Nanobody design against an LppA-like lipoprotein from Curtobacterium

This site asks a binder to grip a face of β-strands and adjoining loops where charged, polar and oily side chains lie intermingled. Covering the oily groups sheds water favorably, but each polar group buried with them needs a new hydrogen-bond partner.

The target, an LppA-like lipoprotein from Curtobacterium or possibly one domain of it, is: MTPEEAQRDALTLLDQTTASADLDWSSPGEPVSKECPKGVRYQYMVHAPVTSKQAELADSLSEFWRSRGLEVERSQQDFGSKYGRVYGATAKADGNAGAAFEITNGNALVSVNSQCVAGSPDDE

The starting binder, a 113-residue nanobody, is: DVQLVESGGGLVQPGGSLRLSCAASESVFFNISAAWYRQGPGEQRELVAVIFWMGLSFYADSVKGRFTISRDNAKNMVYLLMSNLRPEDTAVYYCNRLFMKPWGQGTQVTVSS

The two are predicted to dock like this:
């Protein structure tokens, strides 16, 4: 798998994830390249305002990732009135590719990581 | 998988200070969130502090006012500045992103006279 294919796969999952939720998602922009044992991995991240129903959003995103065959682990904790109950999840795929979300009482954040592939973290 | 390396622990007297450091093998690992946890003898691991991706911090009541979490995204490092340490702060300290696994080996902090 080439770096370009890894980026395309990550963006596809991100686009499918955001399409599964009716929110005002930001644009992913350029990926952040990350060192990993085989070489390089690419991260895309988006966020959206969330005013209500954070638990339902967490359930919906988790169900979507499971429907794509990802191994999903959920977490949550109450952080008081400032952040409310924060919902998190990780979703793992083959080749160390994966996704995660973090949902607060005002914001949802989703990230997707590509597979680690041969290459250099010297992007740009 | 990411590798997490905690350091900066040691033996310190009550009232003393320590600065813990955390490194991750993936660059920008901590750009989403960063957290410190601790596990005392015979206790469950508990959250101590977290920085959220927007930069605001949360602290457990037991450490509020004494501990400060910070991160340096350029170096991909997370820190915990601990001051006015008490015997009940004795624990193995672990870093990660909020809600993430697996764990590093941690760094031992022992507060004893």
């Amino acid at each position: 798998m080439t770096p370009e294919e890894a980026q395309r796969d990550a963006l596809t999952l991100l686009d499918q994830t955001t399409a599964s939720a009716d929110l005002d998602w930001s644009s992913p922009g350029e990926p952040v390249s990350k060192e990993c044992p085989k070489g390089v991995r690419y991260q895309y991240m988006v966020h959206a305002p969330v005013t209500s129903k954070q638990a339902e959003l967490a359930d919906s995103l988790s169900e979507f990732w499971r429907s794509r065959g990802l191994e999903v682990e959920r977490s949550q904790q109450d952080f008081g009135s400032k952040y409310g109950r924060v919902y998190g999840a990780t979703a793992k795929a083959d080749g160390n590719a994966g996704a995660a979300f973090e949902i607060t009482n005002g914001n949802a954040l989703v990230s997707v990581n590509s597979q680690c592939v041969a290459g250099s973290p010297d992007d740009e | 998988d990411v590798q997490l390396v905690e350091s900066g622990g040691g033996l310190v007297q009550p009232g003393g200070s320590l600065r813990l450091s955390c490194a991750a093998s993936e660059s920008v690992f901590f750009n989403i969130s960063a957290a410190w946890y601790r596990q005392g003898p015979g206790e469950q691991r508990e959250l101590v502090a977290v920085i959220f991706w927007m930069g605001l911090s949360f602290y457990a009541d037991s450490v509020k006012g004494r501990f400060t979490i910070s991160r340096d995204n350029a170096k991909n490092m997370v820190y915990l500045l601990m001051s006015n340490l008490r015997p009940e702060d004795t624990a193995v300290y672990y870093c990660n992103r909020l809600f993430m696994k697996p764990w590093g080996q941690g760094t031992q902090v022992t507060v004893s006279s």

Every structure and binding outcome described here is computed, and none is measured. Numbering runs sequentially along each chain and follows no antibody scheme. All edits are to the binder, and the parent sequence is the best design so far.

The first design combines p.Val50Asp and p.Phe58Met in CDR2 with p.Arg97Tyr in CDR3. Val50 and Phe58 both rest on target Phe79, while Arg97 grazes target Ala100. Following these edits, the predicted complex is far less stable. No reliable pose emerges. A carboxylate beside the target's phenyl ring may be costly to bury, though the edits cannot be judged separately.

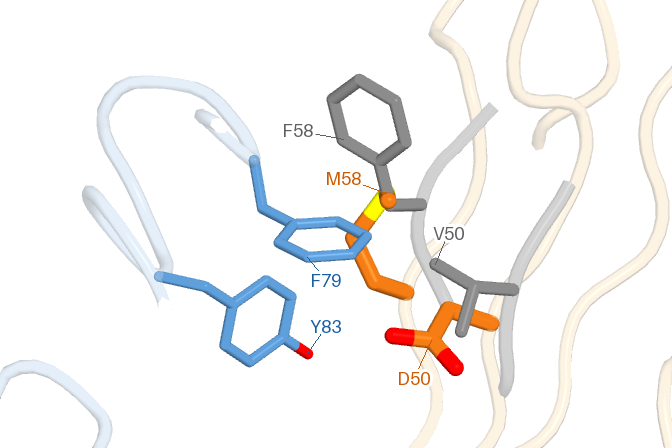
Binder edits p.Phe58Met and p.Val50Asp near target Phe79 and Tyr83, with old side chains gray, new ones orange and target residues blue. In every panel, a dashed line is a polar contact in that particular model; only those that persist from model to model count as bonds in the text.

The next design carries p.Glu26Asp and p.Ser27His in CDR1 and p.Trp53His in CDR2. Glu26 forms a salt bridge with target Arg41, Ser27 brushes target Lys34 and Glu35, and Trp53 lies against target His47 and Leu109. What happens to predicted binding is that it goes down. The model cannot place this binder with confidence, but histidine plausibly makes a poorer, more polar cover for the target's leucine.

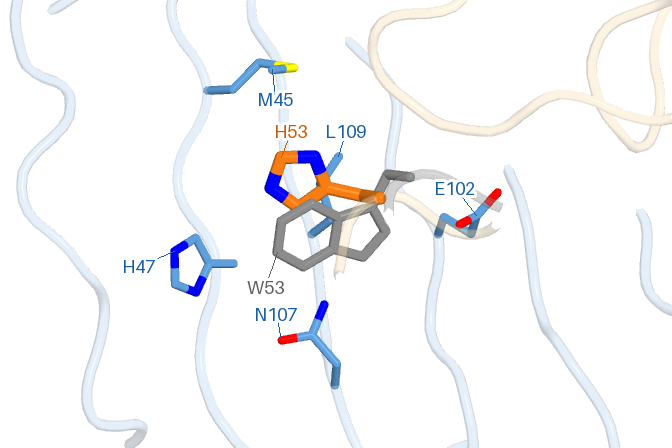
Binder edit p.Trp53His near target His47 and Leu109.

Edits p.Ile32Gln and p.Ser33Tyr in CDR1 come with p.Phe58Tyr. Ile32 contacts target Glu102 and Leu109, Ser33 hydrogen-bonds to that glutamate, and Phe58 meets target Phe79. This mutant should bind less avidly than the parent sequence. Its pose is uncertain; tyrosine may be too bulky to reproduce the serine's close hydrogen bond.

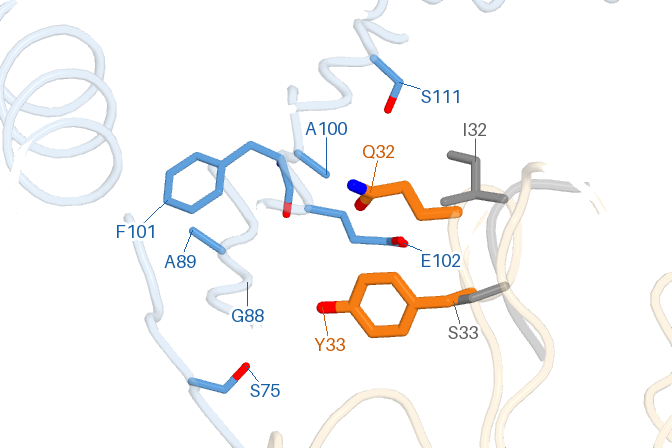
Binder edits p.Ile32Gln and p.Ser33Tyr near target Ala100, Phe101 and Glu102.

Another design joins p.Ser27Asn, p.Val28Thr and p.Leu98Lys. Ser27 skims the target, Val28 sits against target Val32 and Lys34, and CDR3's Leu98 touches target Phe79. Following these edits, the modelled complex is less stable. No dependable pose results, perhaps because polar groups replace hydrocarbon contacts.

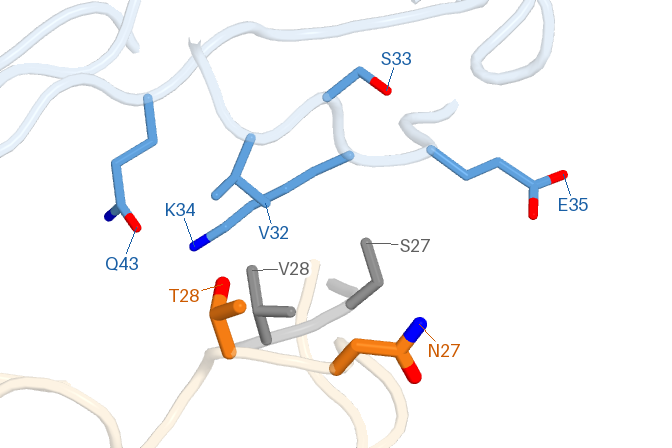
Binder edits p.Val28Thr and p.Ser27Asn near target Val32, Lys34 and Glu35.

The pair p.Trp53Tyr and p.Phe99Ile alters the ring over target His47 and Leu109 and the CDR3 ring lying across target Ser75, Gln76, Gln77, Val86 and Gly88. What happens to computed binding is that it falls. The pose is unresolved. Glycine leaves an open floor on a sheet, which a flat ring probably covers better than branched isoleucine does.

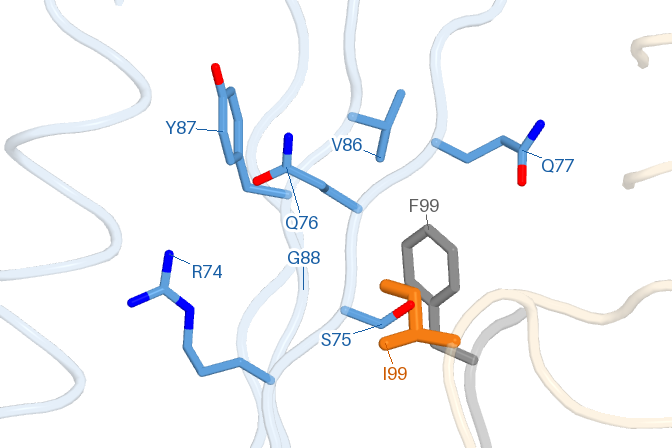
Binder edit p.Phe99Ile near target Ser75, Gln77, Val86 and Gly88.

With p.Phe99Leu and p.Lys101Ala, that same CDR3 ring changes along with a lysine that just reaches target Glu73. The mutant should bind far less avidly than the parent sequence. It has no trustworthy pose. Loss of the ring is again a suspect, although the lysine's charge may also matter.

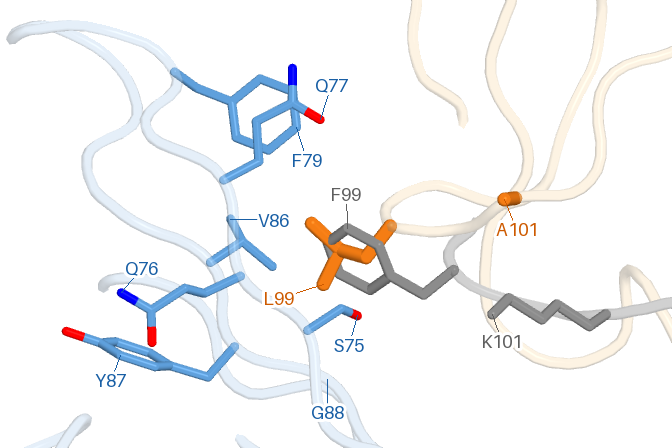
Binder edits p.Phe99Leu and p.Lys101Ala, with target Gln77, Val86 and Gly88.

Next come p.Ile32Pro and p.Phe58Ile, replacing contacts with target Glu102 and Leu109 and with target Phe79, respectively. Following these edits, the predicted complex is about equally stable, and the parent sequence stays. Pro32 still touches target Leu109, and Ile58 reaches target Phe79 and Tyr83. The binder shifts, losing Glu26's salt bridge and Val28's packing, so gains and losses may cancel.

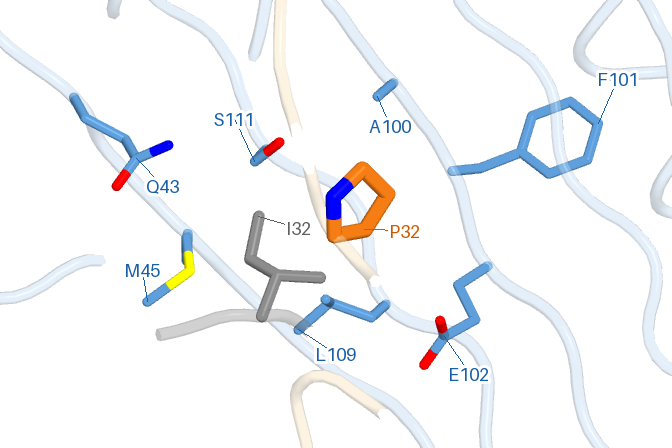
Binder edit p.Ile32Pro near target Glu102 and Leu109.

Edits p.Val28Phe and p.Phe52Leu enlarge the residue on target Val32 and Lys34 and remove a CDR2 ring that contacts target Phe79 and Tyr83. What happens to predicted binding is that it drops steeply. No convincing pose is found; crowding in CDR1 or lost aromatic packing could be responsible.

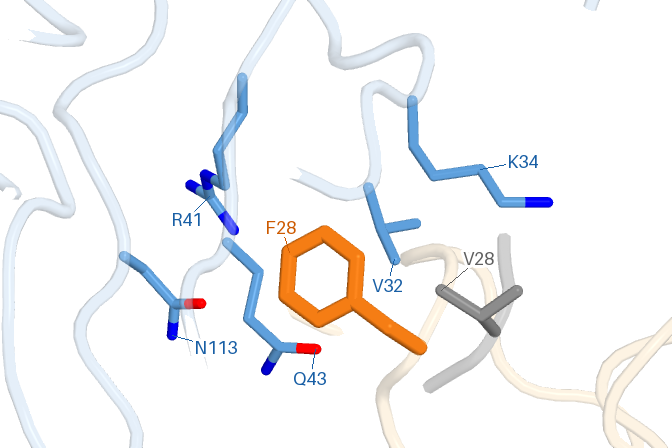
Binder edit p.Val28Phe near target Val32 and Lys34.

The following design pairs p.Asn31Ile in CDR1 with p.Lys101Leu. Asn31 hydrogen-bonds to target Gln43, and Lys101 lies at the edge of target Glu73. This mutant should bind much less avidly than the parent sequence. Its placement is uncertain, but isoleucine cannot supply the amide's hydrogen bond, which may leave the target's glutamine unsatisfied.

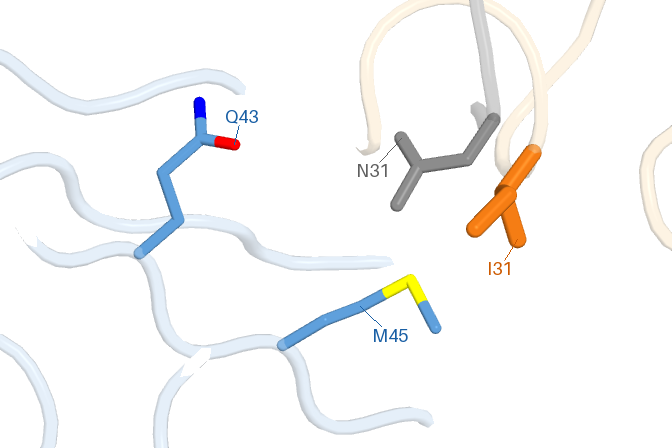
Binder edit p.Asn31Ile near target Gln43 and Met45.

In CDR2, p.Trp53Phe and p.Phe58Tyr change the rings on target His47 and Leu109 and on target Phe79. Following these edits, the modelled complex is more stable, and this becomes the parent sequence. Phe53 keeps both partners and Tyr58 adds target Tyr83, though Val28 leaves target Lys34. A compact, nonpolar ring may suit position 53, but the credit is shared. Tyr58 also appeared in an earlier, weaker design, so its companions seem to matter.

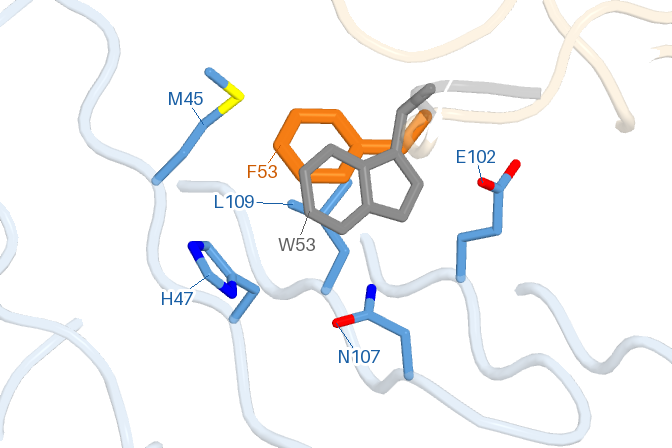
Binder edit p.Trp53Phe near target Met45, His47 and Leu109.

On this background come p.Phe52Tyr, p.Phe53Leu and p.Leu98Phe. Phe52 contacts target Phe79, Tyr83 and Val86, Phe53 contacts target His47 and Leu109, and Leu98 contacts target Phe79. What happens to computed binding is that it falls sharply. No pose is reliable. Added bulk could crowd target Phe79, while position 53 loses its flat face.

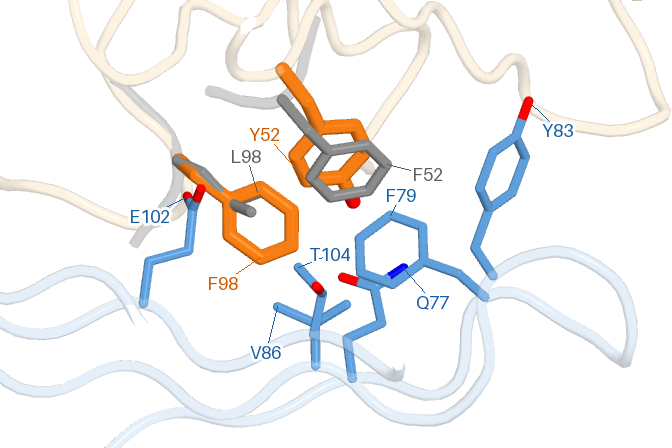
Binder edits p.Phe52Tyr and p.Leu98Phe, laid onto the parent sequence's pose near target Phe79, Tyr83 and Val86.

Edits p.Met54Asp and p.Tyr58Trp replace CDR2 residues resting on target Asn107 and on target Phe79 and Tyr83. The mutant should bind about as well as the parent sequence, which is retained. Asp54 only skims target Thr104 and Asn107, and Trp58 keeps the tyrosine's partners, suggesting there is room for a larger ring.

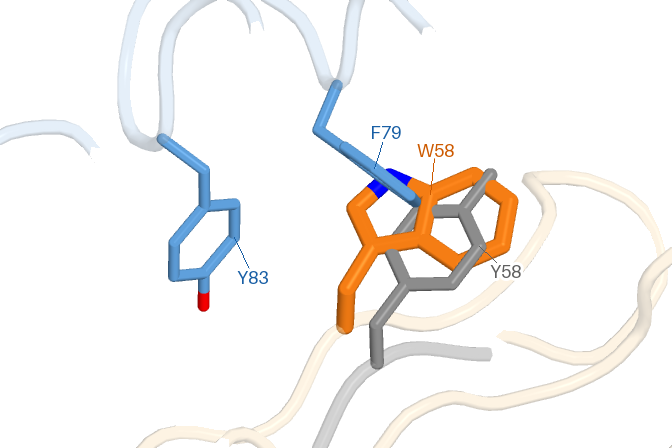
Binder edit p.Tyr58Trp beside target Phe79 and Tyr83.

A further design combines p.Leu56Arg, p.Ser57Ile and p.Tyr58Trp. Leu56 leans on target Tyr83, Ser57's backbone hydrogen-bonds to it, and Tyr58 touches both it and target Phe79. Following these edits, the predicted complex is more stable, and all three are carried forward. The existing contacts persist, while Arg56 adds hydrogen bonds to target Asn105 and the backbone of target Lys82. Arginine's hydrocarbon stem and polar tip plausibly suit these loops, though no design isolates it.

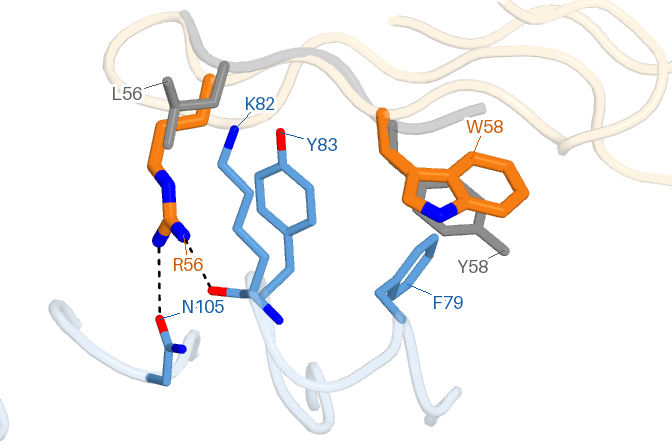
Binder edits p.Leu56Arg and p.Tyr58Trp near target Phe79, Lys82, Tyr83 and Asn105.

Then come p.Phe53Ile and p.Ile57Val. Phe53 now covers target Met45, His47 and Leu109, and Ile57 holds the backbone hydrogen bond to target Tyr83. What happens to predicted binding is that it goes far down. Ile53 keeps target Met45 and Leu109 but misses His47, Val57 scarcely reaches target Tyr83, and Arg56 loses its hydrogen bonds. Smaller side chains may unseat CDR2 as a whole.

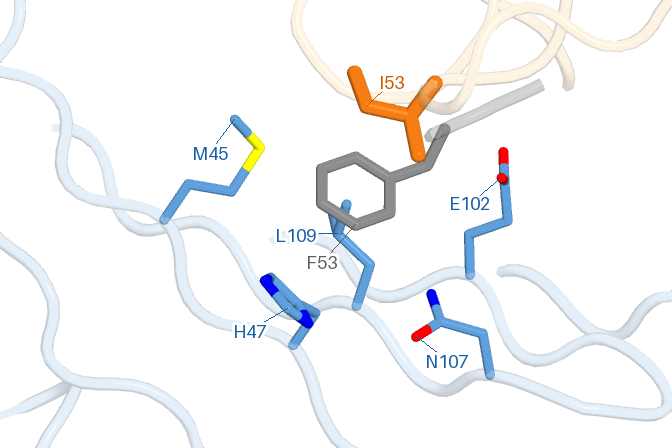
Binder edit p.Phe53Ile near target Met45, His47 and Leu109.

Edits p.Glu26Leu, p.Asn31Leu and p.Phe99Arg replace a glutamate now only loosely near target Arg41, the amide bonded to target Gln43, and the ring over target Val86 and Gly88. This mutant should bind far less avidly than the parent sequence. It yields no credible pose, consistent with earlier replacements at 31 and 99, though neither is isolated.

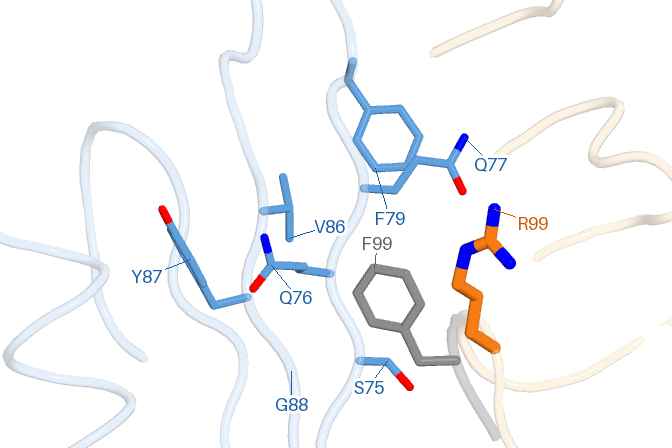
Binder edit p.Phe99Arg, laid onto the parent sequence's pose near target Gln77, Val86 and Gly88.

Edits p.Ile32Gly, p.Met54Asp and p.Met100Gln change residues that contact target Leu109, graze target Asn107 and rest on target Thr90, respectively. Following these edits, the modelled complex is more stable, and all three are kept. Gly32 and Asp54 touch the target only lightly, and Gln100 stays on target Thr90. Binder Phe29 gains target Arg41 and Tyr42, and Ser33's backbone bonds to target Glu102. Meanwhile Phe53 leaves target His47, Arg56 releases target Lys82, and Leu98 leaves target Phe79. Glycine may let CDR1 settle differently, but that remains an inference.

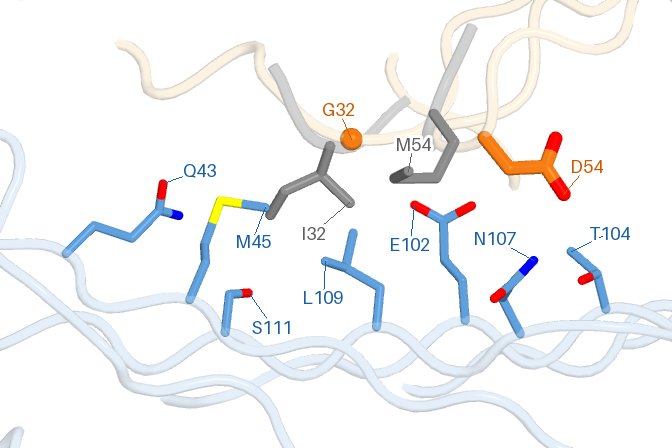
Binder edits p.Ile32Gly and p.Met54Asp near target Glu102, Thr104, Asn107 and Leu109.

That design is the best overall, with a confidently modelled interface and far better predicted binding than the start. It carries p.Ile32Gly, p.Trp53Phe, p.Met54Asp, p.Leu56Arg, p.Ser57Ile, p.Phe58Trp and p.Met100Gln.

Its sequence is: DVQLVESGGGLVQPGGSLRLSCAASESVFFNGSAAWYRQGPGEQRELVAVIFFDGRIWYADSVKGRFTISRDNAKNMVYLLMSNLRPEDTAVYYCNRLFQKPWGQGTQVTVSS

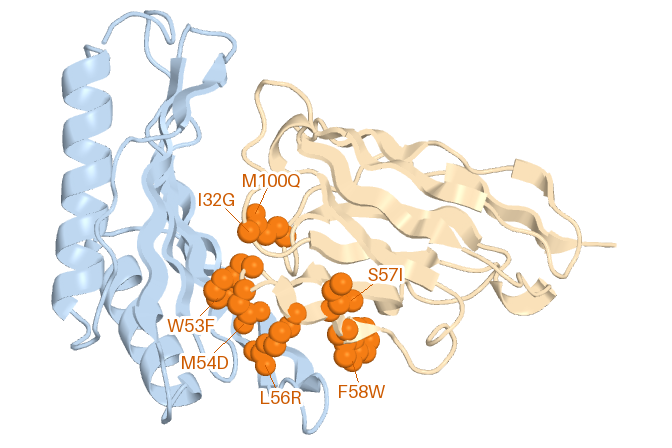
The final complex, with the target pale blue, the binder pale orange and side chains that differ from the start as orange spheres.

The predictions favor a hydrophobic cluster around target Phe79 and Tyr83, built from binder Leu47, Val50, Phe52 and a large residue at 58. They favor phenylalanine at binder 99 over target Val86 and Gly88, and at 53 against target Leu109, with Phe29 covering the strands around target Val32 and Tyr42. The preferred polar partners are binder Asn31 for target Gln43, Ser33 for target Glu102, Arg56 for target Asn105, and the backbone of 57 for target Tyr83. Binder positions 32 and 54 need little side-chain contact, and Glu26 ends up near the like charge of target Glu35, its salt bridge gone.

Because every design combines edits, the cautions are provisional. The predictions disfavor putting charge against target Phe79, giving up phenylalanine at binder 52, 53 or 99, making 31 hydrophobic, or placing a bulky residue at 33.